The target is an acyl carrier protein from Azospirillum, possibly just one domain of it: MDKSMERENVSTLLLEVMQSVFFDPGITIDDETVAEDVNGWDSLSHVRLLLAIEKKFSITIGPLEADRLKNVGELIDLIQKKMAG

The starting binder is a nanobody (VHH): EVQLVESGGGLVQTGDSLRLSCAASGSDISNMNPAWFRQAPGKQRELVARVARSGRIRYADFAKVRFTISRDTAKQTVYLQMSSLRPEDTAVYYCAVTWSTRKYWGQGTQVTVSS

This is the structural model for those sequences.
């Protein structure tokens, strides 16, 4: 089984997680997307999002790693990196 | 397939104003995140301004005071109003939109600001 996942596939699964967490099937993301771009993304839903990502991708994201992320593009990169290792 | 066509660029003098337009076809821009980027000679392409699907607007620091992004969903058009133009604003300006996880680019319109 391939231990890594293509970045495009990570983006698609992340979008599905976000649509579920924020209750918005119309969400659109790109590398420049920030929390302010997404309706319903606040401090509580941020925690819910990180937990949902950890569950979906079977990874662990530390709070310092999360705090360093500038945008969704960096989040996708982090997920992809964690899945490979 | 989404297509974007920029217009409104040209040669202007320092202190002038200029309005760029980006006509979109192929899908409804109200479901997208329209943005303007620019690329000066020898520089990397950089974000100028963006409108999220939520309606929330973000500007690059250099654009916060002098530039305004807007959209007209009835006309399927995104605008960039540029005021107090400076020579360092000289660049090719690109319209972009994001739908789902895909980004679509226009071909760009040249803005040149002389002293």
């Amino acid at each position: 089984m391939d231990k890594s996942m293509e970045r495009e596939n990570v983006s698609t699964l992340l979008l599905e997680v976000m649509q579920s967490v924020f209750f918005d099937p119309g969400i659109t993301i790109d590398d420049e997307t920030v929390a302010e771009d997404v309706n319903g993304w606040d401090s509580l839903s941020h925690v819910r999002l990180l937990l949902a990502i950890e569950k979906k991708f079977s990874i662990t994201i530390g709070p310092l790693e999360a705090d360093r992320l500038k945008n969704v593009g960096e989040l996708i990169d982090l997920i992809q990196k964690k899945m490979a290792g | 397939e989404v297509q974007l066509v920029e217009s409104g660029g040209g040669l202007v003098q320092t202190g002038d104003s200029l309005r760029l337009s980006c006509a979109a076809s192929g899908s409804d821009i109200s479901n997208m995140n329209p943005a303007w980027f620019r690329q000066a000679p020898g520089k990397q392409r950089e974000l100028v301004a963006r409108v999220a699907r939520s309606g929330r607007i973000r500007y690059a620091d250099f654009a916060k005071v002098r530039f305004t992004i807007s959209r007209d969903t009835a006309k399927q058009t995104v605008y960039l109003q540029m005021s107090s133009l400076r020579p360092e604003d000289t660049a090719v300006y690109y319209c972009a939109v994001t739908w789902s996880t895909r980004k679509y680019w226009g071909q760009g319109t040249q803005v040149t600001v002389s002293s």

Residues are numbered sequentially along each chain, not by an antibody scheme. The site takes in target S11, T12, L15, E36 and D37, in helices, and the loop residues D24, G26 through D30, E32 through V34, and N39. It is a largely acidic surface with a few hydrophobic side chains.

Every structure and binding outcome here comes from computation, and none from measurement. Each round mutates the best binder so far, called the reference, and compares the variant with it. The first reference is the starting nanobody, which has no reliable placement on the target.

Round 1. How would you characterise the binding outcome of R50N, in CDR2?

Result: Impaired binding is predicted. A long, positive side chain becomes a short, neutral one, which may suit an acidic surface less well. Neither version docks convincingly, however, so contacts cannot explain the difference. The reference stays.

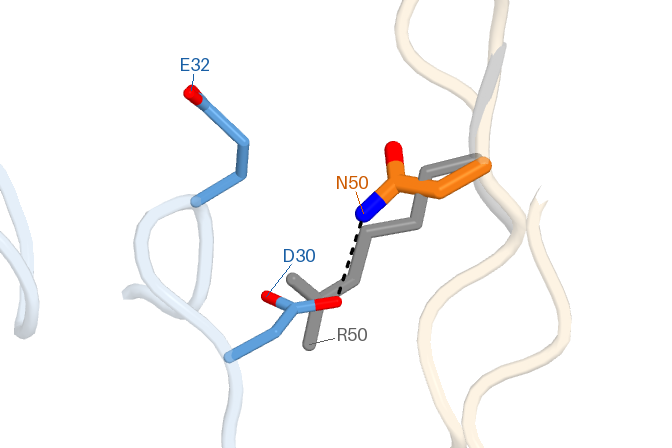
R50N near target D30 and E32, with the old binder laid onto the new pose, the old side chain in gray, the new one in orange and target residues in blue. Here and below, any dashes link polar atoms that lie close in one sampled model; the description keeps to bonds found in a majority of the models.

Round 2. How does R56H, also in CDR2, change binding to the target?

Result: It boosts predicted binding. The nanobody now settles into a defined pose, with H56 resting against target E36 and hydrogen bonding to D37. A compact ring that can donate a hydrogen bond may fit this spot better than a long, flexible arginine. R56H enters the reference.

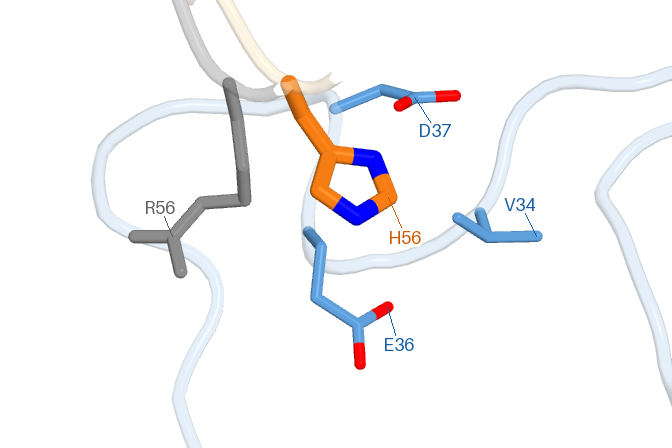
R56H beside target V34, E36 and D37.

Round 3. Are R50N and A52G in CDR2, together with S100R in CDR3, likely to strengthen binding?

Result: No, they probably weaken it, and the model loses its clear pose. In the reference, R50 forms salt bridges with target D30 and D37 and lies against E32, while A52 touches D37. The backbone of binder S100 hydrogen bonds to target T28 and to the backbone of I29. Any of these could be disturbed, so no single mutation takes the blame. All are dropped.

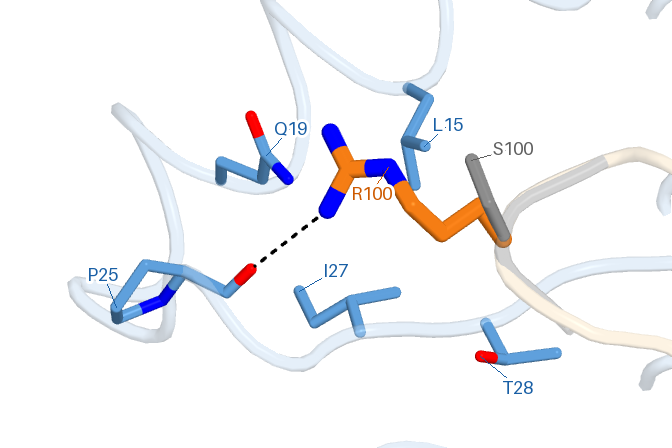
S100R with target L15, Q19, P25, I27 and T28.

Round 4. What is the binding outcome of T101Y, in CDR3?

Result: Binding is predicted to be impaired. T101 nestles against target S11, L15 and I29, a partly hydrophobic patch, whereas the tyrosine variant finds no dependable pose. The patch may accommodate a small branched side chain more easily than a large ring. T101 stays.

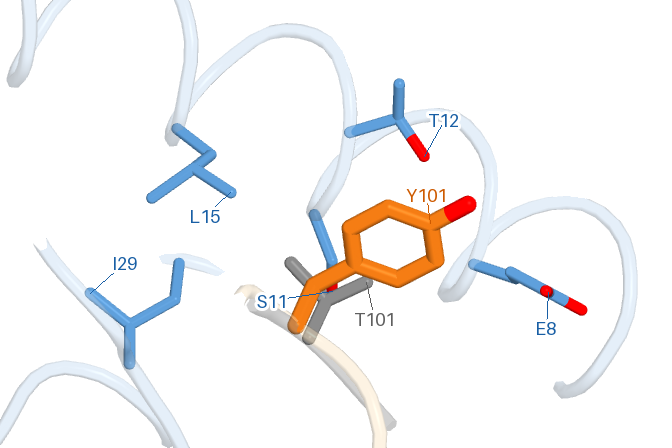
T101Y among target E8, S11, T12, L15 and I29.

Round 5. What does A52H, in CDR2, do to binding?

Result: It severely erodes predicted binding. The methyl group of A52 sits against target D37, and with histidine the placement becomes uncertain. There is probably too little room here for a ring. The reference keeps A52.

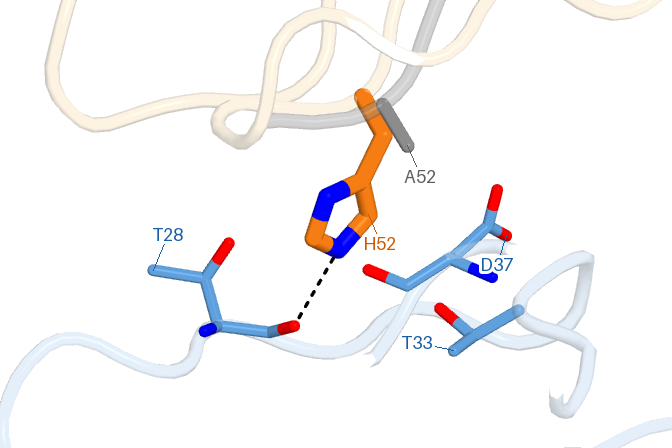
A52H near target T28, T33 and D37.

Round 6. Is R50E likely to strengthen binding?

Result: No, it is predicted to weaken it greatly, leaving no trustworthy pose. Glutamate puts a negative charge where R50 pairs with target D30 and D37 and touches E32. Repulsion from these acids is a plausible cause. The mutation is discarded.

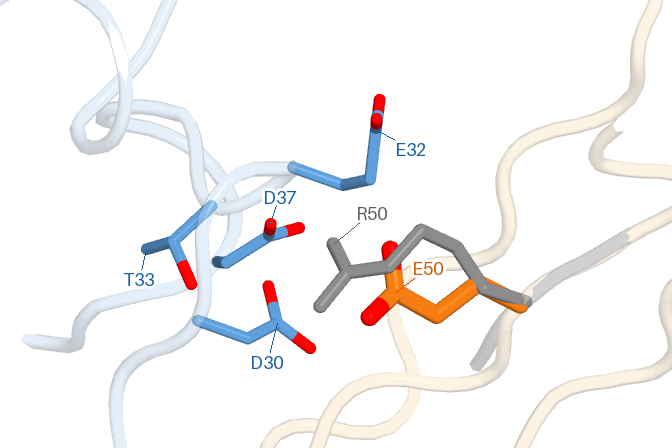
R50E laid onto the earlier design's pose, with target D30, E32, T33 and D37.

Round 7. How would you characterise the outcome of R58Y, in CDR2?

Result: Predicted binding is essentially unchanged. R58 hydrogen bonds to the backbone of target E32 and leans on V34, while Y58 makes no lasting contact. Those arginine contacts therefore seem dispensable. With no gain, the reference stands.

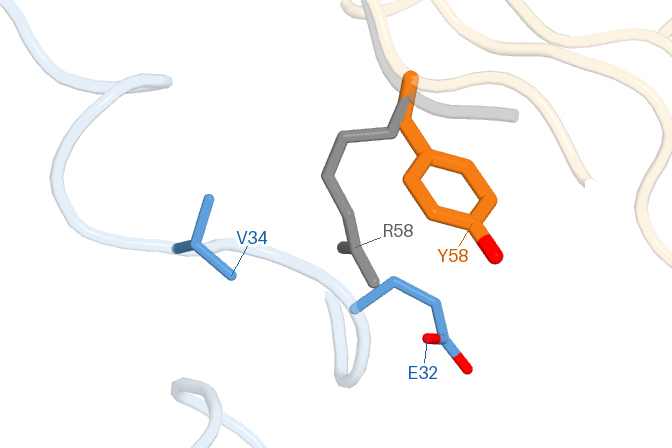
R58Y beside target E32 and V34.

Round 8. How do N33R in CDR1, R58S and S100R together change binding?

Result: They sharply erode predicted binding, and no clear pose survives. In the reference, N33 lies against target T28 and hydrogen bonds to its backbone, R58 reaches E32 and V34, and S100 holds T28 and I29 through its own backbone. The new arginines might crowd the target loop, but their effects cannot be separated from that of R58S. None is kept.

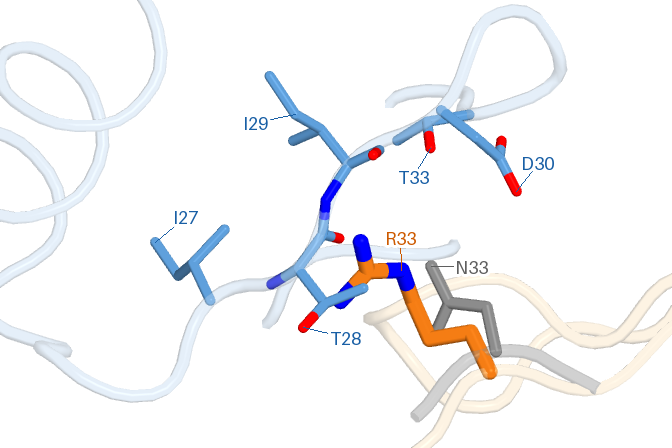
N33R laid onto the earlier design's pose, with target I27, T28, I29, D30 and T33.

Round 9. Are R53E and S54G in CDR2, with T98V in CDR3, likely to strengthen binding?

Result: No, the prediction is far weaker binding, with no settled pose. R53 forms a salt bridge with target D24, touches G26 and hydrogen bonds to its backbone. S54 hydrogen bonds to the backbone of target E36 and D37, and T98 sits against T28 and D30, hydrogen bonding to the latter. Reversing a charge and removing hydroxyl groups could all contribute. The reference is unchanged.

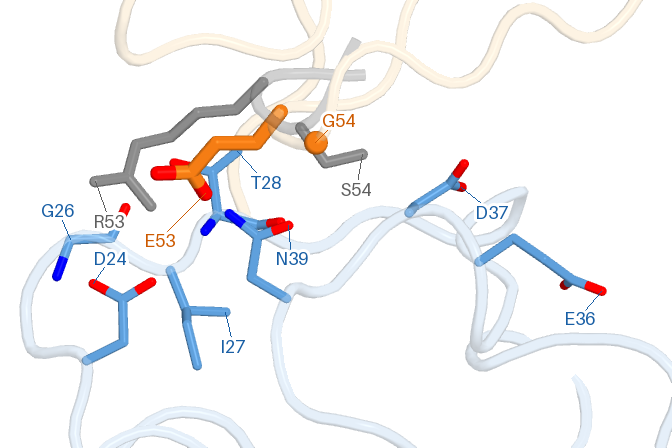
R53E and S54G laid onto the earlier design's pose, with target D24, G26, I27, T28, E36, D37 and N39.

Round 10. What is the binding outcome of S100I?

Result: Heavily impaired binding is predicted, and the docking becomes unreliable. S100 bonds to target T28 and I29 through its backbone, which isoleucine could in principle do too. The extra bulk may hinder that close approach, a reading consistent with the earlier sets containing S100R. Serine stays.

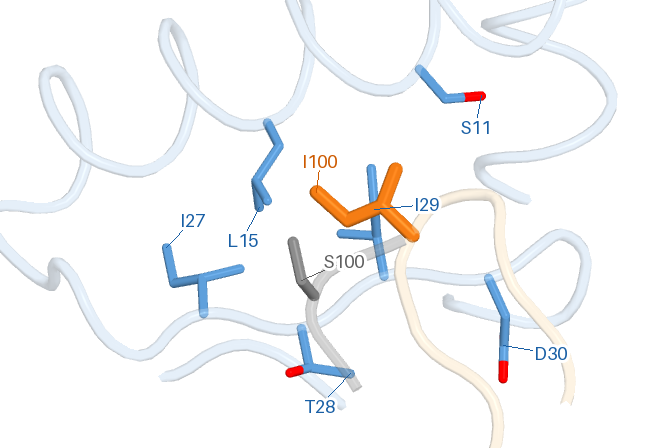
S100I laid onto the earlier design's pose, with target S11, L15, I27, T28, I29 and D30.

Round 11. How does S54K change binding?

Result: It leaves predicted binding about as is. The serine's hydrogen bonds to the backbone of target E36 and D37 give way to a lysine that touches and hydrogen bonds to N39. Elsewhere, binder N33 switches its hydrogen bond from target T28 to D30, and binder L47 meets E32. Binder H56 loses its packing on target E36, and T98 its hydrogen bond to D30. Gains and losses appear to cancel, and S54 remains.

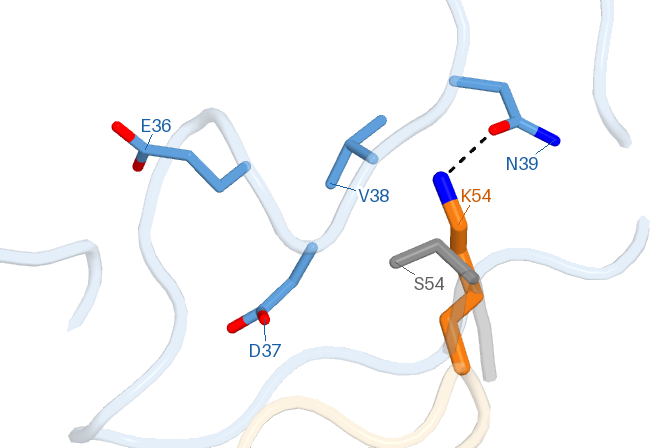
S54K near target E36, D37, V38 and N39.

Round 12. Is K103R, in CDR3, likely to strengthen binding?

Result: Yes, the prediction says it is. K103 only grazes target D30, but R103 rests against it and forms salt bridges with D30 and E32. Binder N33 also gains a hydrogen bond to D30. The charge is the same, so arginine's longer reach and broad, flat tip probably make the difference. K103R joins the reference.

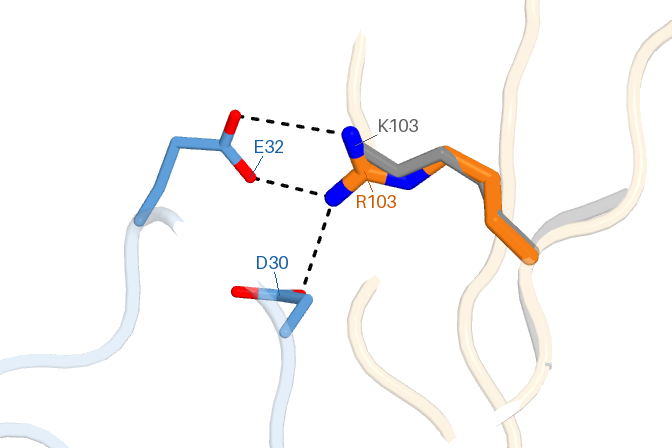
K103R facing target D30 and E32.

Round 13. How would you characterise the outcome of R58S on its own?

Result: Improved binding is predicted. In the current reference, R58 hydrogen bonds to the backbone of target E32, touches V34 and forms a salt bridge with D37. S58 merely brushes D37, so the contacts do not explain the gain. As with R58Y, the arginine appears unnecessary. R58S is carried forward.

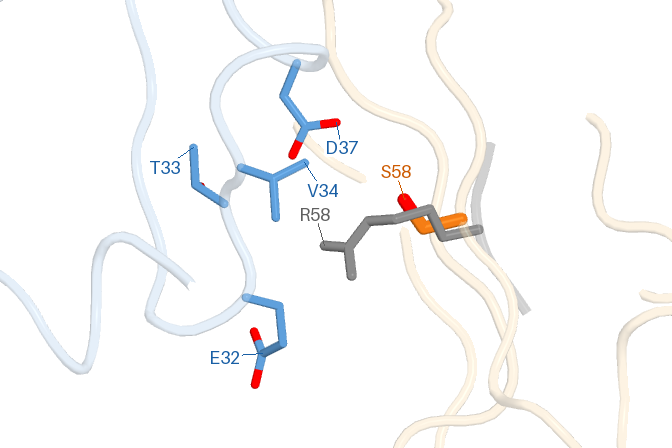
R58S with target E32, T33, V34 and D37.

Round 14. What does R50Y do to binding?

Result: It erodes predicted binding by a wide margin, and the pose is no longer dependable. Tyrosine cannot make arginine's salt bridges to target D30 and D37, and its rigid ring may fit poorly beside E32. This round cannot tell lost charge from awkward shape. R50 stays.

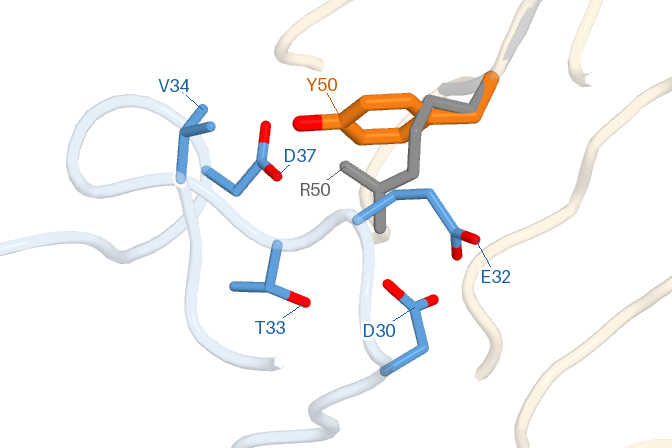
R50Y laid onto the earlier design's pose, with target D30, E32, T33, V34 and D37.

Round 15. Are W99L, T101V and R102T, all in CDR3, likely to strengthen binding?

Result: Yes, stronger binding is expected, although the contacts hardly change. L99 skims target T28 as W99 does, V101 occupies the same patch of S11, L15 and I29 as T101, and neither residue at binder position 102 holds a steady contact. Valine keeps threonine's shape while replacing its hydroxyl with a methyl, which could suit the hydrophobic patch. Still, the credit belongs to the set, and all three enter the reference.

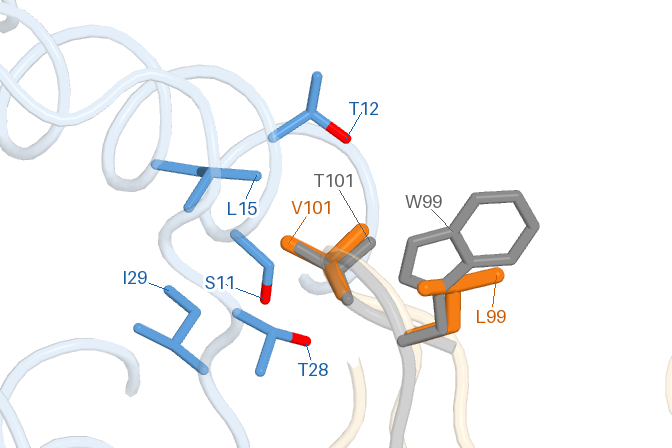
T101V and W99L with target S11, T12, L15, T28 and I29.

Round 16. What is the binding outcome of P34S, in CDR1?

Result: Binding is predicted to improve. Neither proline nor serine stays in touch with the target, so contacts offer no explanation. Removing proline's backbone constraint might help position neighbouring binder N33, but that is conjecture. P34S is adopted.

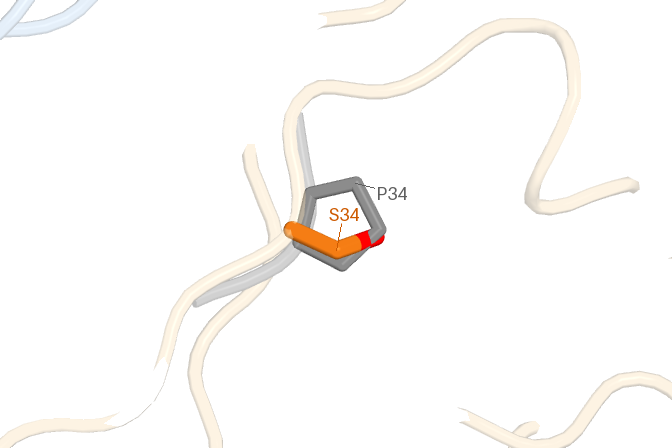
P34S, with no target residue close enough to be drawn.

Round 17. How do N33P, T98A and S100R together change binding?

Result: They strongly erode predicted binding, though the variant still docks. P33 touches target T28 but lacks asparagine's hydrogen bonds to the T28 backbone and to D30. A98 keeps its backbone bond to T28 but lets go of D30. R100 retains serine's backbone bonds and adds contact with target L15.

Elsewhere, binder R50, R53 and S54 pick up contacts with target T33, I27 and D37, respectively, while R53 leaves T28 and R103 no longer packs against D30. A loosened hold on D30 is a plausible cause, but no mutation is isolated. The set is dropped.

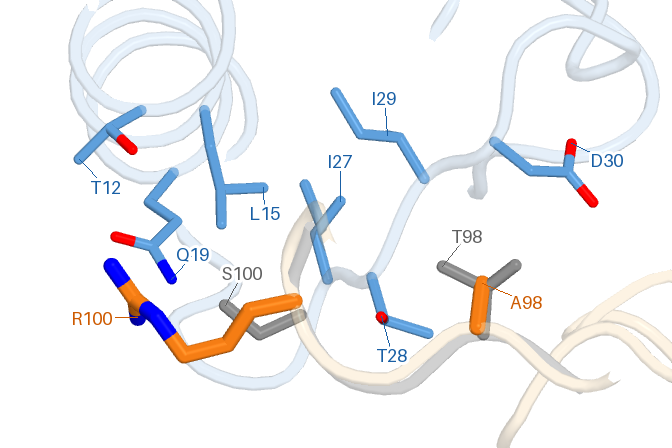
S100R and T98A with target T12, L15, Q19, I27, T28, I29 and D30.

Round 18. Is R50S likely to strengthen binding?

Result: No, it is probably neutral in the model. S50 gives up the salt bridges to target D30 and D37 and the contact with E32, and makes no stable contact of its own. Those salt bridges thus seem inessential in this reference, perhaps because binder R103 now also engages D30 and E32. The reference keeps R50.

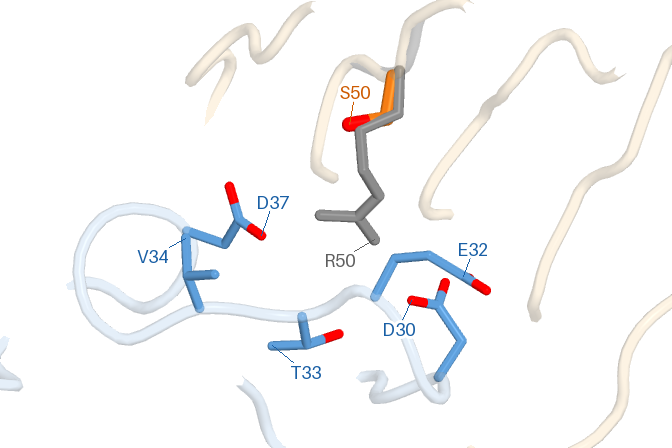
R50S near target D30, E32, T33, V34 and D37.

Round 19. How would you characterise the outcome of R50G?

Result: Greatly impaired binding is predicted, with no convincing pose. Glycine removes the same contacts with target D30, E32 and D37 that serine does, so their loss alone cannot account for it. Glycine's flexibility may instead unsettle the start of CDR2. R50 is retained.

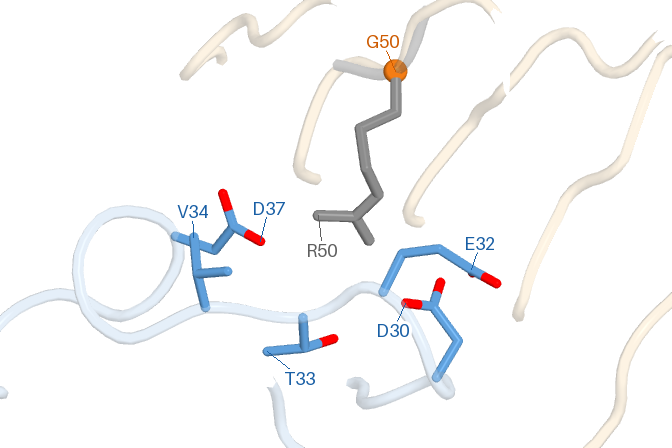
R50G laid onto the earlier design's pose, with target D30, E32, T33, V34 and D37.

The best design overall carries P34S, R56H, R58S, W99L, T101V, R102T and K103R. It has a confidently modelled interface and is predicted to bind far better than the starting nanobody.

Its sequence is: EVQLVESGGGLVQTGDSLRLSCAASGSDISNMNSAWFRQAPGKQRELVARVARSGHISYADFAKVRFTISRDTAKQTVYLQMSSLRPEDTAVYYCAVTLSVTRYWGQGTQVTVSS

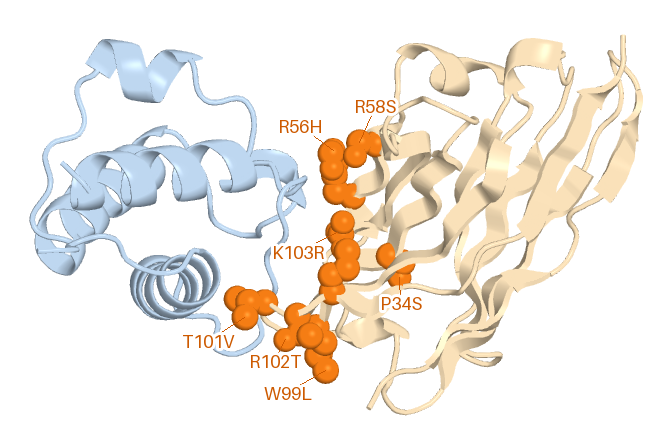
The whole final complex, with the target in pale blue, the binder in pale orange and side chains that differ from the start as orange spheres.

What does this target want from a binder? The predictions favor a close hold on target T28, I29 and D30. Binder S100 and T98 supply backbone hydrogen bonds there, while T98 and N33 also hydrogen bond to D30. Keep these small and polar, bearing in mind that only position 100 is tested alone. Beside them, binder position 101 appears to suit a small branched residue, valine or threonine, against target S11, L15 and I29.

For the target's acids, the predictions favor well-placed positive charges and hydrogen bond donors. Binder R103 pairs with target D30 and E32, R53 with D24, and R50 with D30 and D37, while framework F37 and L47 rest against E32. Around target E36 and D37, the preferred binder residues are histidine at 56, a small alanine at 52, and serine or lysine at 54. More arginine is not always better: histidine outperforms it at 56, serine outperforms it at 58, and serine roughly matches it at 50. Serine is also favored over proline at binder position 34, away from the contacts.

The predictions disfavor bulk at binder positions 52, 100 and 101. At position 50 they argue against glutamate, tyrosine and glycine, and less sharply against asparagine, which is tried alone only in the starting design.